# Fitting a minibinder to a VapC toxin

A protein surface that mixes oily side chains with polar and charged ones poses an awkward problem: a binder has to cover the former without leaving the latter cut off from both water and a bonding partner. This largely helical site, on a bacterial VapC family toxin from a type II toxin-antitoxin system, presented such a mixture.

Target sequence: MTYLLDAHTLLWFVAGDATLPLSVRNLIEDRKTRRFVSIATLWEIAIKVNLGKLTMAVGFKELAPHYLLENDMSILPISVPHLQRFVQLPYHHRDPFDRLLIAQSIVEDMPILSRDGVFDAYDSERIWG

The starting 90-residue minibinder: MSEFEELASYFTDDQSEAMRAMFSATAEDEDFREAAEEAARDDPEFARLYAGFKERNRREGLSAAEIRELFGTFIRILDKIGEMRRRRAQ

In silico complex, binder last:
Amino acid sequence: MTYLLDAHTLLWFVAGDATLPLSVRNLIEDRKTRRFVSIATLWEIAIKVNLGKLTMAVGFKELAPHYLLENDMSILPISVPHLQRFVQLPYHHRDPFDRLLIAQSIVEDMPILSRDGVFDAYDSERIWG
Amino acid sequence: MSEFEELASYFTDDQSEAMRAMFSATAEDEDFREAAEEAARDDPEFARLYAGFKERNRREGLSAAEIRELFGTFIRILDKIGEMRRRRAQ
């Protein structure tokens, strides 16, 4: 199975934060799963840290690419099909990073590992323990 | 090299549409807009840079080269916001 992590899920995993349910941590650590982090999510993290809206346990340069590689996490680029879906999404909420991630999840058929229930308003699948 | 320049390296010249989608999505983000407007009130040079970026980002039919140049401008905007916020935190 192939999963897409949102920003908070990635950061809680990196930090060893107990907010991440054990079931979700086990999915991320299972060698039979494939894990992706969108380039849009990495941009969101970098921007919010820069704006003072997010703090990290490690520096951004340590997170990407080193931590991702060490944990067998692939970076998902944005493709034209992703952008085409993004512009068609209904406005159930306004966060553009979430909407890009949702578009990618739908096009790639990758469930999102996220605590945020707003994703349930879309055609994407959300998993949380 | 800033983390934004490193992240930009994941885009090839053929991915100009993705590049523009990313910085346009960021420019619409509420946290970004709040920070940019605050910086613009405090720094006239920044205000001109930000206003110029917004005007150019509204244009249609930009070439791949023009999009890359605009992205470079956006990265400078992000870096300046970060610098100004770090100075205030000290």

All structures, and every shift toward or away from binding, came from computation and were never checked by experiment. Each variant was built on and compared with the template, the best design up to that point.

## F4L and F32Y

With F to L at position 4 and F to Y at position 32, the design was far less likely to bind, by the model. Binder F4 had nestled against target W43, A46, I47 and N50, while F32 only grazed target L51. Leucine may be too small to replace that ring, but no reliable pose emerged to check this.

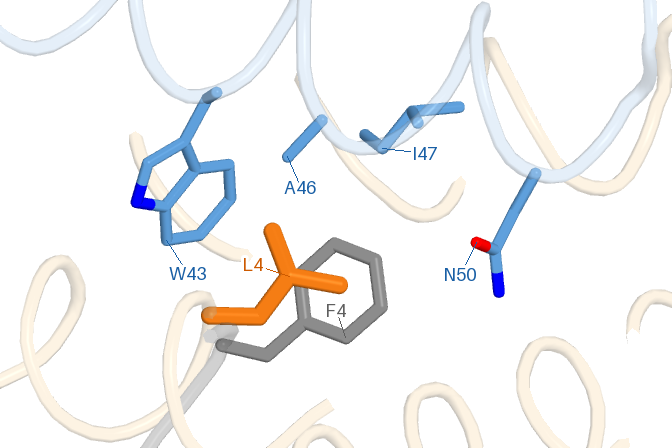
F to L at position 4, with the old side chain gray, the new one orange, and target W43, A46, I47 and N50 blue. Each close-up shows one of several predicted models, with close polar atoms joined by dashes; a bond that most other predictions lack is treated as absent in the text.

## A25S and T26A

Substituting A to S at position 25 and T to A at position 26 was computed to be strongly unfavorable. These second-helix residues had rested on target P96 and I47, respectively. The variant could not be placed confidently, so lost nonpolar contact is only a plausible explanation.

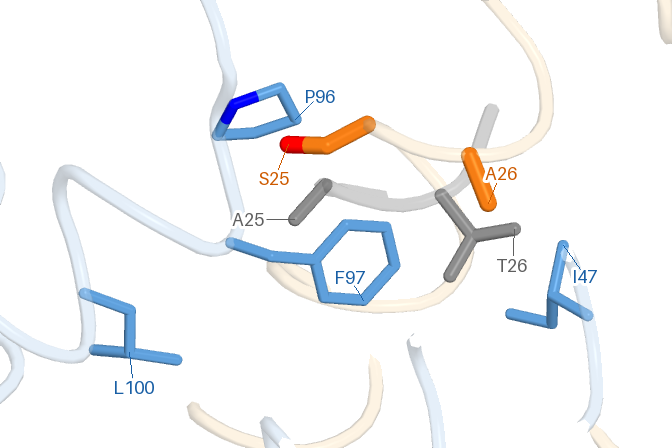
A to S at position 25 and T to A at position 26, near target I47, P96 and F97.

## A21K and T26D

The model rated A to K at position 21 with T to D at position 26 far less likely to bind. Charges replaced side chains that had touched target L83 and I47. Such greasy neighbors probably suit charges poorly, although the variant's pose was uncertain.

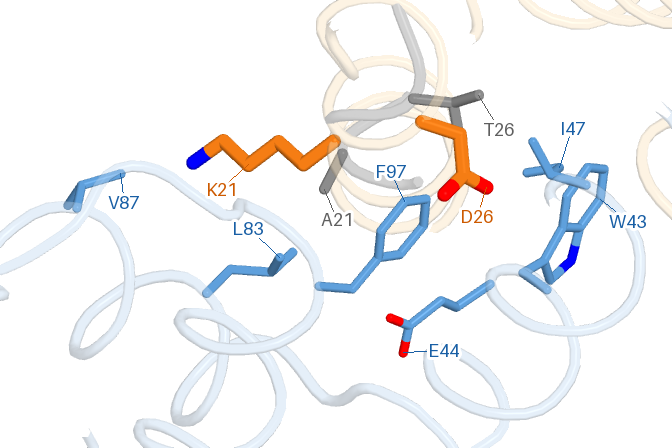
A to K at position 21 and T to D at position 26, overlaid on the earlier pose near target I47 and L83.

## L7Y and M22F

Together, L to Y at position 7 and M to F at position 22 were computed to be unfavorable. Binder Y7 traded target W43 for I39, and F22 left target I78 for F86, F97 and L100. The binder shifted, perhaps to accommodate the rings, losing its M1 hydrogen bond to target K61 and its T26 contact with target I47.

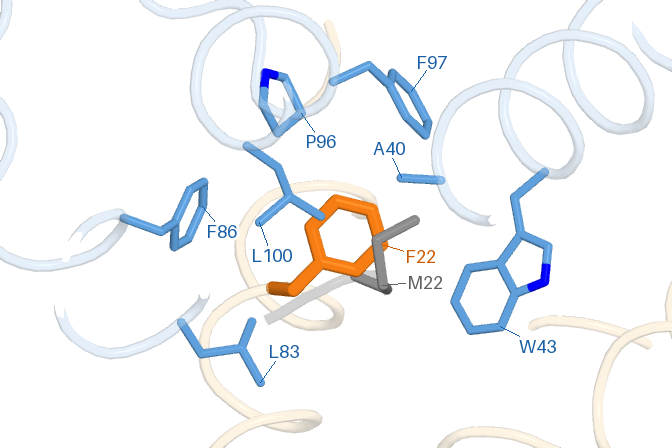
M to F at position 22 near target W43, F86 and F97, with the old binder overlaid on the new pose.

## E30D and F74L

A variant carrying E to D at position 30 and F to L at position 74 was more likely to bind, by the model, and became the template. Neither old residue had made steady contact. Now D30 formed a salt bridge with target R94, and L74 brushed target W43. Elsewhere, binder T26 hydrogen-bonded to target W43, D29 paired with target K48, and A25 reached target F97. Either substitution could have been responsible.

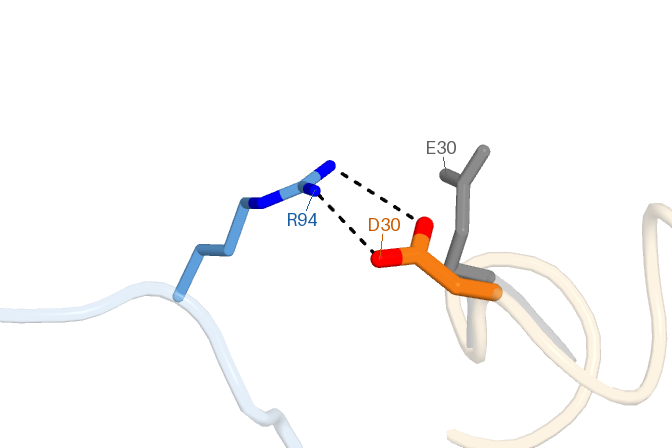
E to D at position 30, beside target R94.

## A25L and R48E

The computed effect of A to L at position 25 with R to E at position 48 was neutral, so the template stayed. Leucine added target F86 and L100 to alanine's contacts with P96 and F97, while binder position 48 remained off the interface. Broader contact brought this pair no predicted advantage.

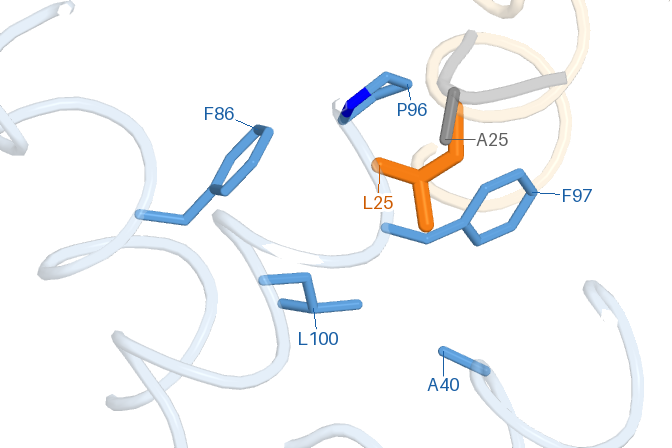
A to L at position 25, among target F86, P96, F97 and L100.

## E6L and D29M

Changing E to L at position 6 and D to M at position 29 was computed to be favorable, and both were carried forward. Binder L6 remained peripheral, while the loop residue M29 lay against target I47, K48 and F97. Salt bridges from binder D29 and D31 to target K48 disappeared. Methionine's flexible, nonpolar chain may have suited this patch better than a charge.

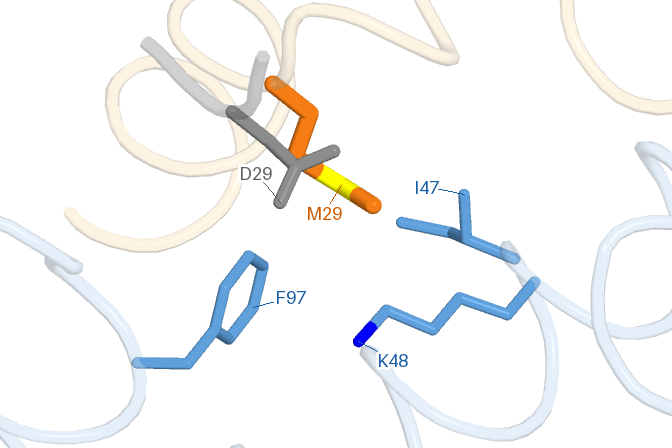
D to M at position 29, with target I47, K48 and F97.

## F4Y and D30E

Binding became less likely in the model with F to Y at position 4 and D to E at position 30. Tyrosine hydrogen-bonded to target N50 but lost I47, and binder L7 lost target I39. Binder position 30 had no steady contact in either design. The new hydroxyl may have cost more in packing than it returned.

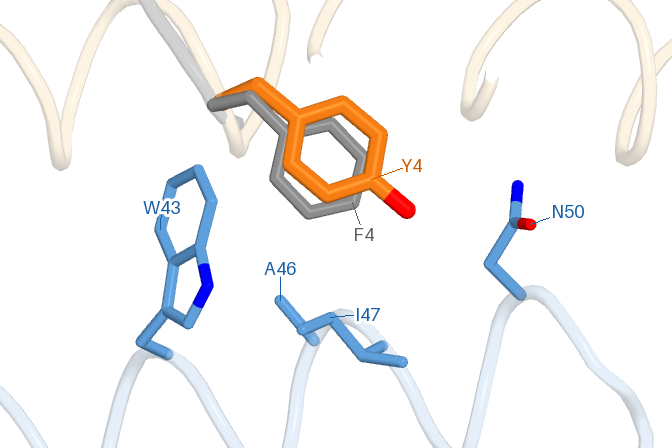
F to Y at position 4, against target W43, A46, I47 and N50.

## M1Q and L78N

The pairing of M to Q at position 1 and L to N at position 78 was computed to be highly unfavorable. Both positions kept their backbone hydrogen bonds. Binder N78 gained another to target N50 but gave up leucine's contact with I47, while binder F4 lost target N50. A polar bond seemingly could not replace the hydrophobic fit.

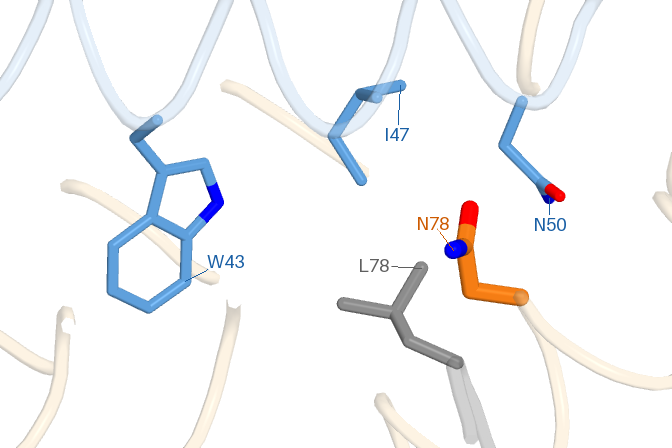
L to N at position 78, near target W43, I47 and N50.

## M22W and R85V

By the model, M to W at position 22 with R to V at position 85 made binding much less likely. Like phenylalanine earlier, W22 reached target L100 and lost I78. Binder V85 still touched target L51 but could not make arginine's hydrogen bonds to the N50 and L51 backbone. Both losses may have mattered.

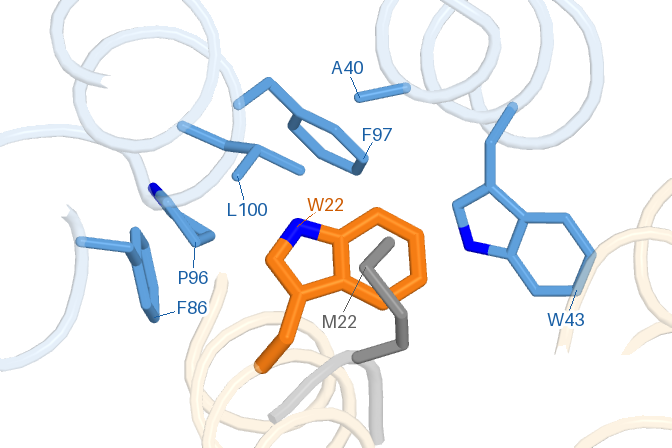
M to W at position 22 near target W43, F97 and L100, with the old binder overlaid on the new pose.

## E17Y and R85F

The computation was unfavorable for E to Y at position 17 with R to F at position 85. Binder Y17 only skimmed target V80 and L83. Binder F85 leaned on target L51 and G52 without hydrogen bonding, again suggesting that arginine's bonds to the backbone were useful.

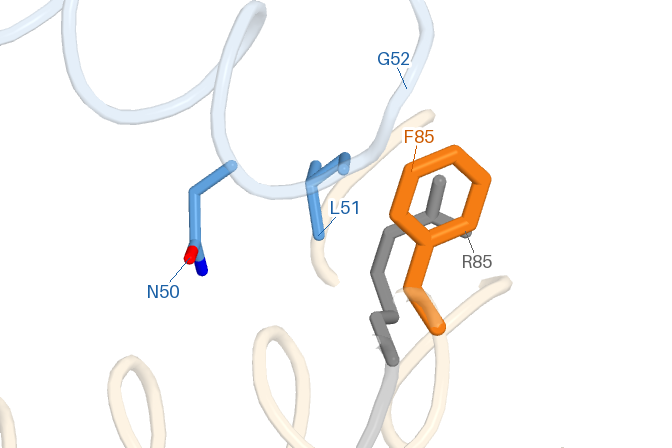
R to F at position 85, beside target N50, L51 and G52.

## Q15M and F32Y

Predicted binding held steady with Q to M at position 15 and F to Y at position 32, and neither was kept. Binder M15 lightly touched target P77 and I78, and Y32 grazed target L51. Tolerance of Y32 here pointed to position 4 as the first variant's likely problem.

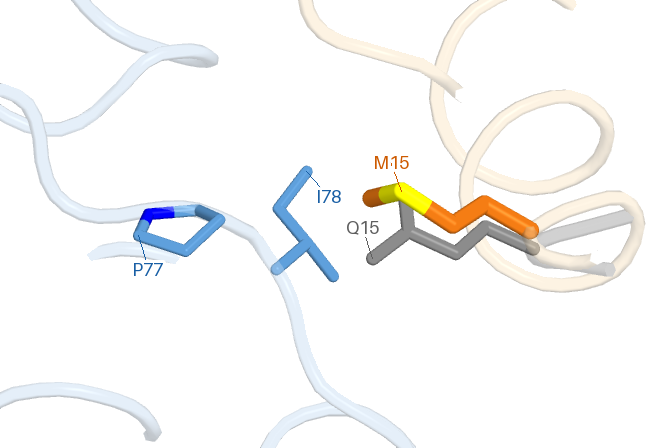
Q to M at position 15, near target P77 and I78.

## F23I and I81L

Combining F to I at position 23 with I to L at position 81 was computed to be favorable, giving a new template. In the binder's fifth helix, L81 settled onto target L51, which isoleucine had scarcely reached, and L78 gained target W43. Leucine's different branching may have fitted better, though binder position 23, without steady target contact, could have helped indirectly.

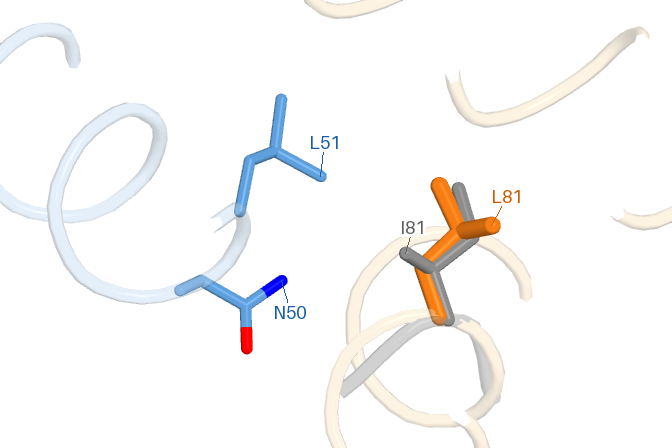
I to L at position 81, with target N50 and L51.

## L6E and D42E

The model found L to E at position 6 with D to E at position 42 about as likely to bind, leaving the template unchanged. Binder E6 formed a salt bridge with target K61, while E42 had no steady partner. Competition from water may have limited that peripheral bridge's value.

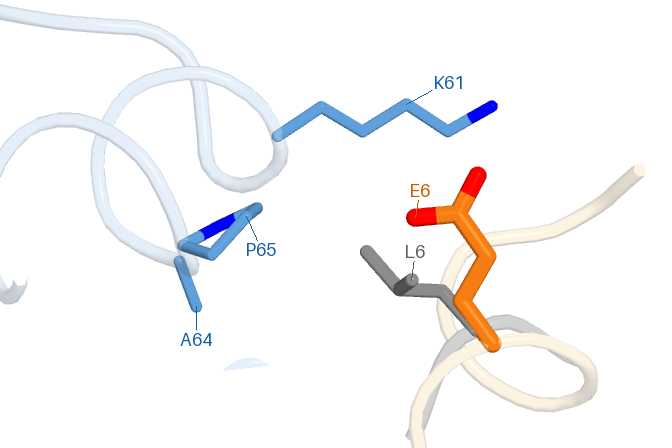
L to E at position 6, near target K61, A64 and P65.

## D30E and K54R

Making D to E at position 30 and K to R at position 54 was computed to be neutral, and the template stood. Both substitutions preserved charge, and neither position consistently touched the target before or after.

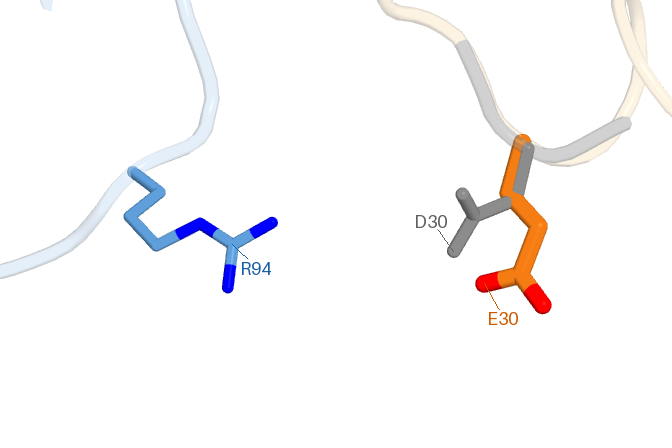
D to E at position 30, shown with target R94.

## F4H and L7I

With F to H at position 4 and L to I at position 7, the model considered binding less likely. Both residues kept their partners, and H4 added a hydrogen bond to the target's I47 backbone, so the contacts did not explain the result. Burying the more polar histidine may have carried a cost.

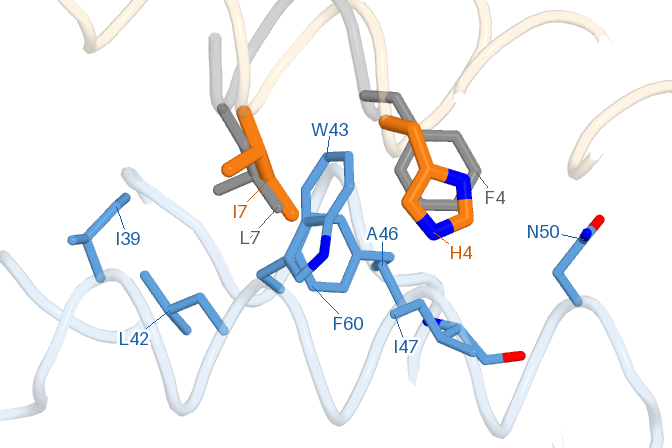
F to H at position 4 and L to I at position 7, against target L42, W43, I47 and F60.

## M1V and E17R

Little changed in predicted binding after M to V at position 1 and E to R at position 17, and neither was retained. Binder V1 kept the hydrogen bond to target K61, which used its backbone, and R17 only brushed target V80 and L83.

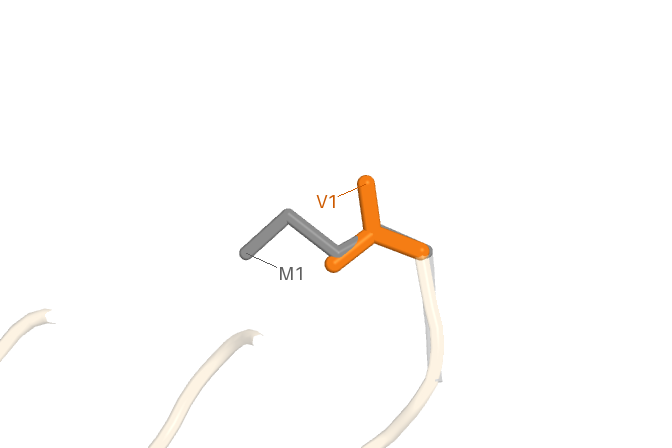
M to V at position 1, with no target residue close enough to draw.

## A18K and T26A

The combination of A to K at position 18 and T to A at position 26 was computed to be unfavorable. Binder K18 hydrogen-bonded to the target's I78 backbone and touched S79. However, A26 lacked threonine's hydrogen bond to target W43 and its close fit against I47, losses that probably outweighed those gains.

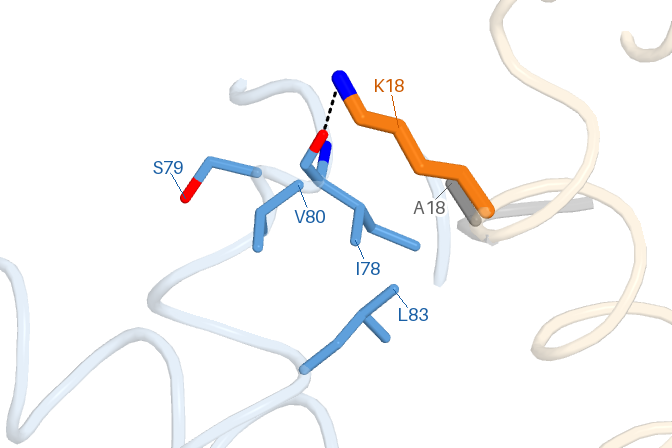
A to K at position 18, beside target I78, S79, V80 and L83.

## What this target wants from a binder

The best design was the template formed by F to I at position 23 and I to L at position 81, which also inherited L6, M29, D30 and L74. By the model, it was far more likely to bind than the start, with a confidently predicted interface.

Its sequence: MSEFELLASYFTDDQSEAMRAMISATAEMDDFREAAEEAARDDPEFARLYAGFKERNRREGLSAAEIRELFGTLIRILDKLGEMRRRRAQ

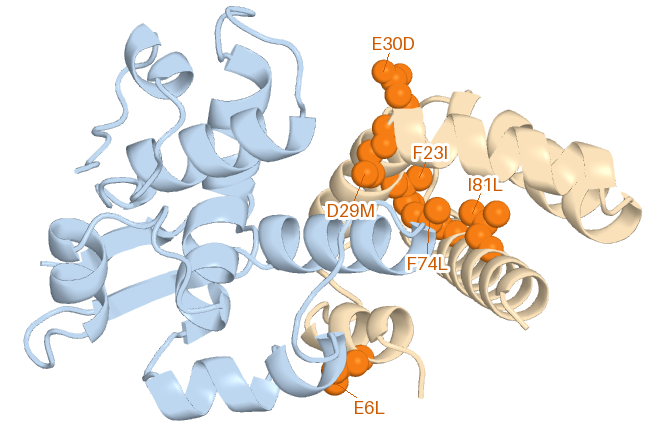
The final complex, with the target pale blue, the binder pale orange and side chains that differ from the start as orange spheres.

The predictions favored a fitted hydrophobic cover over target W43, I47 and their neighbors: phenylalanine at binder position 4, leucine at 7 and 78, and flexible methionine at 22 and 29, with leucine at 81 against target L51. They also favored specific hydrogen bonds, from binder T26 to target W43 and from binder R85 to the target backbone at N50. Because substitutions came in pairs, these individual preferences remain inferences.

The computed results argued against large rings at binder position 22, smaller or more polar residues at 4, a polar residue at 78, and replacing T26 or R85. Extra contacts at the rim generally offered little, and new hydrogen bonds did not rescue variants that gave up packing on target I47.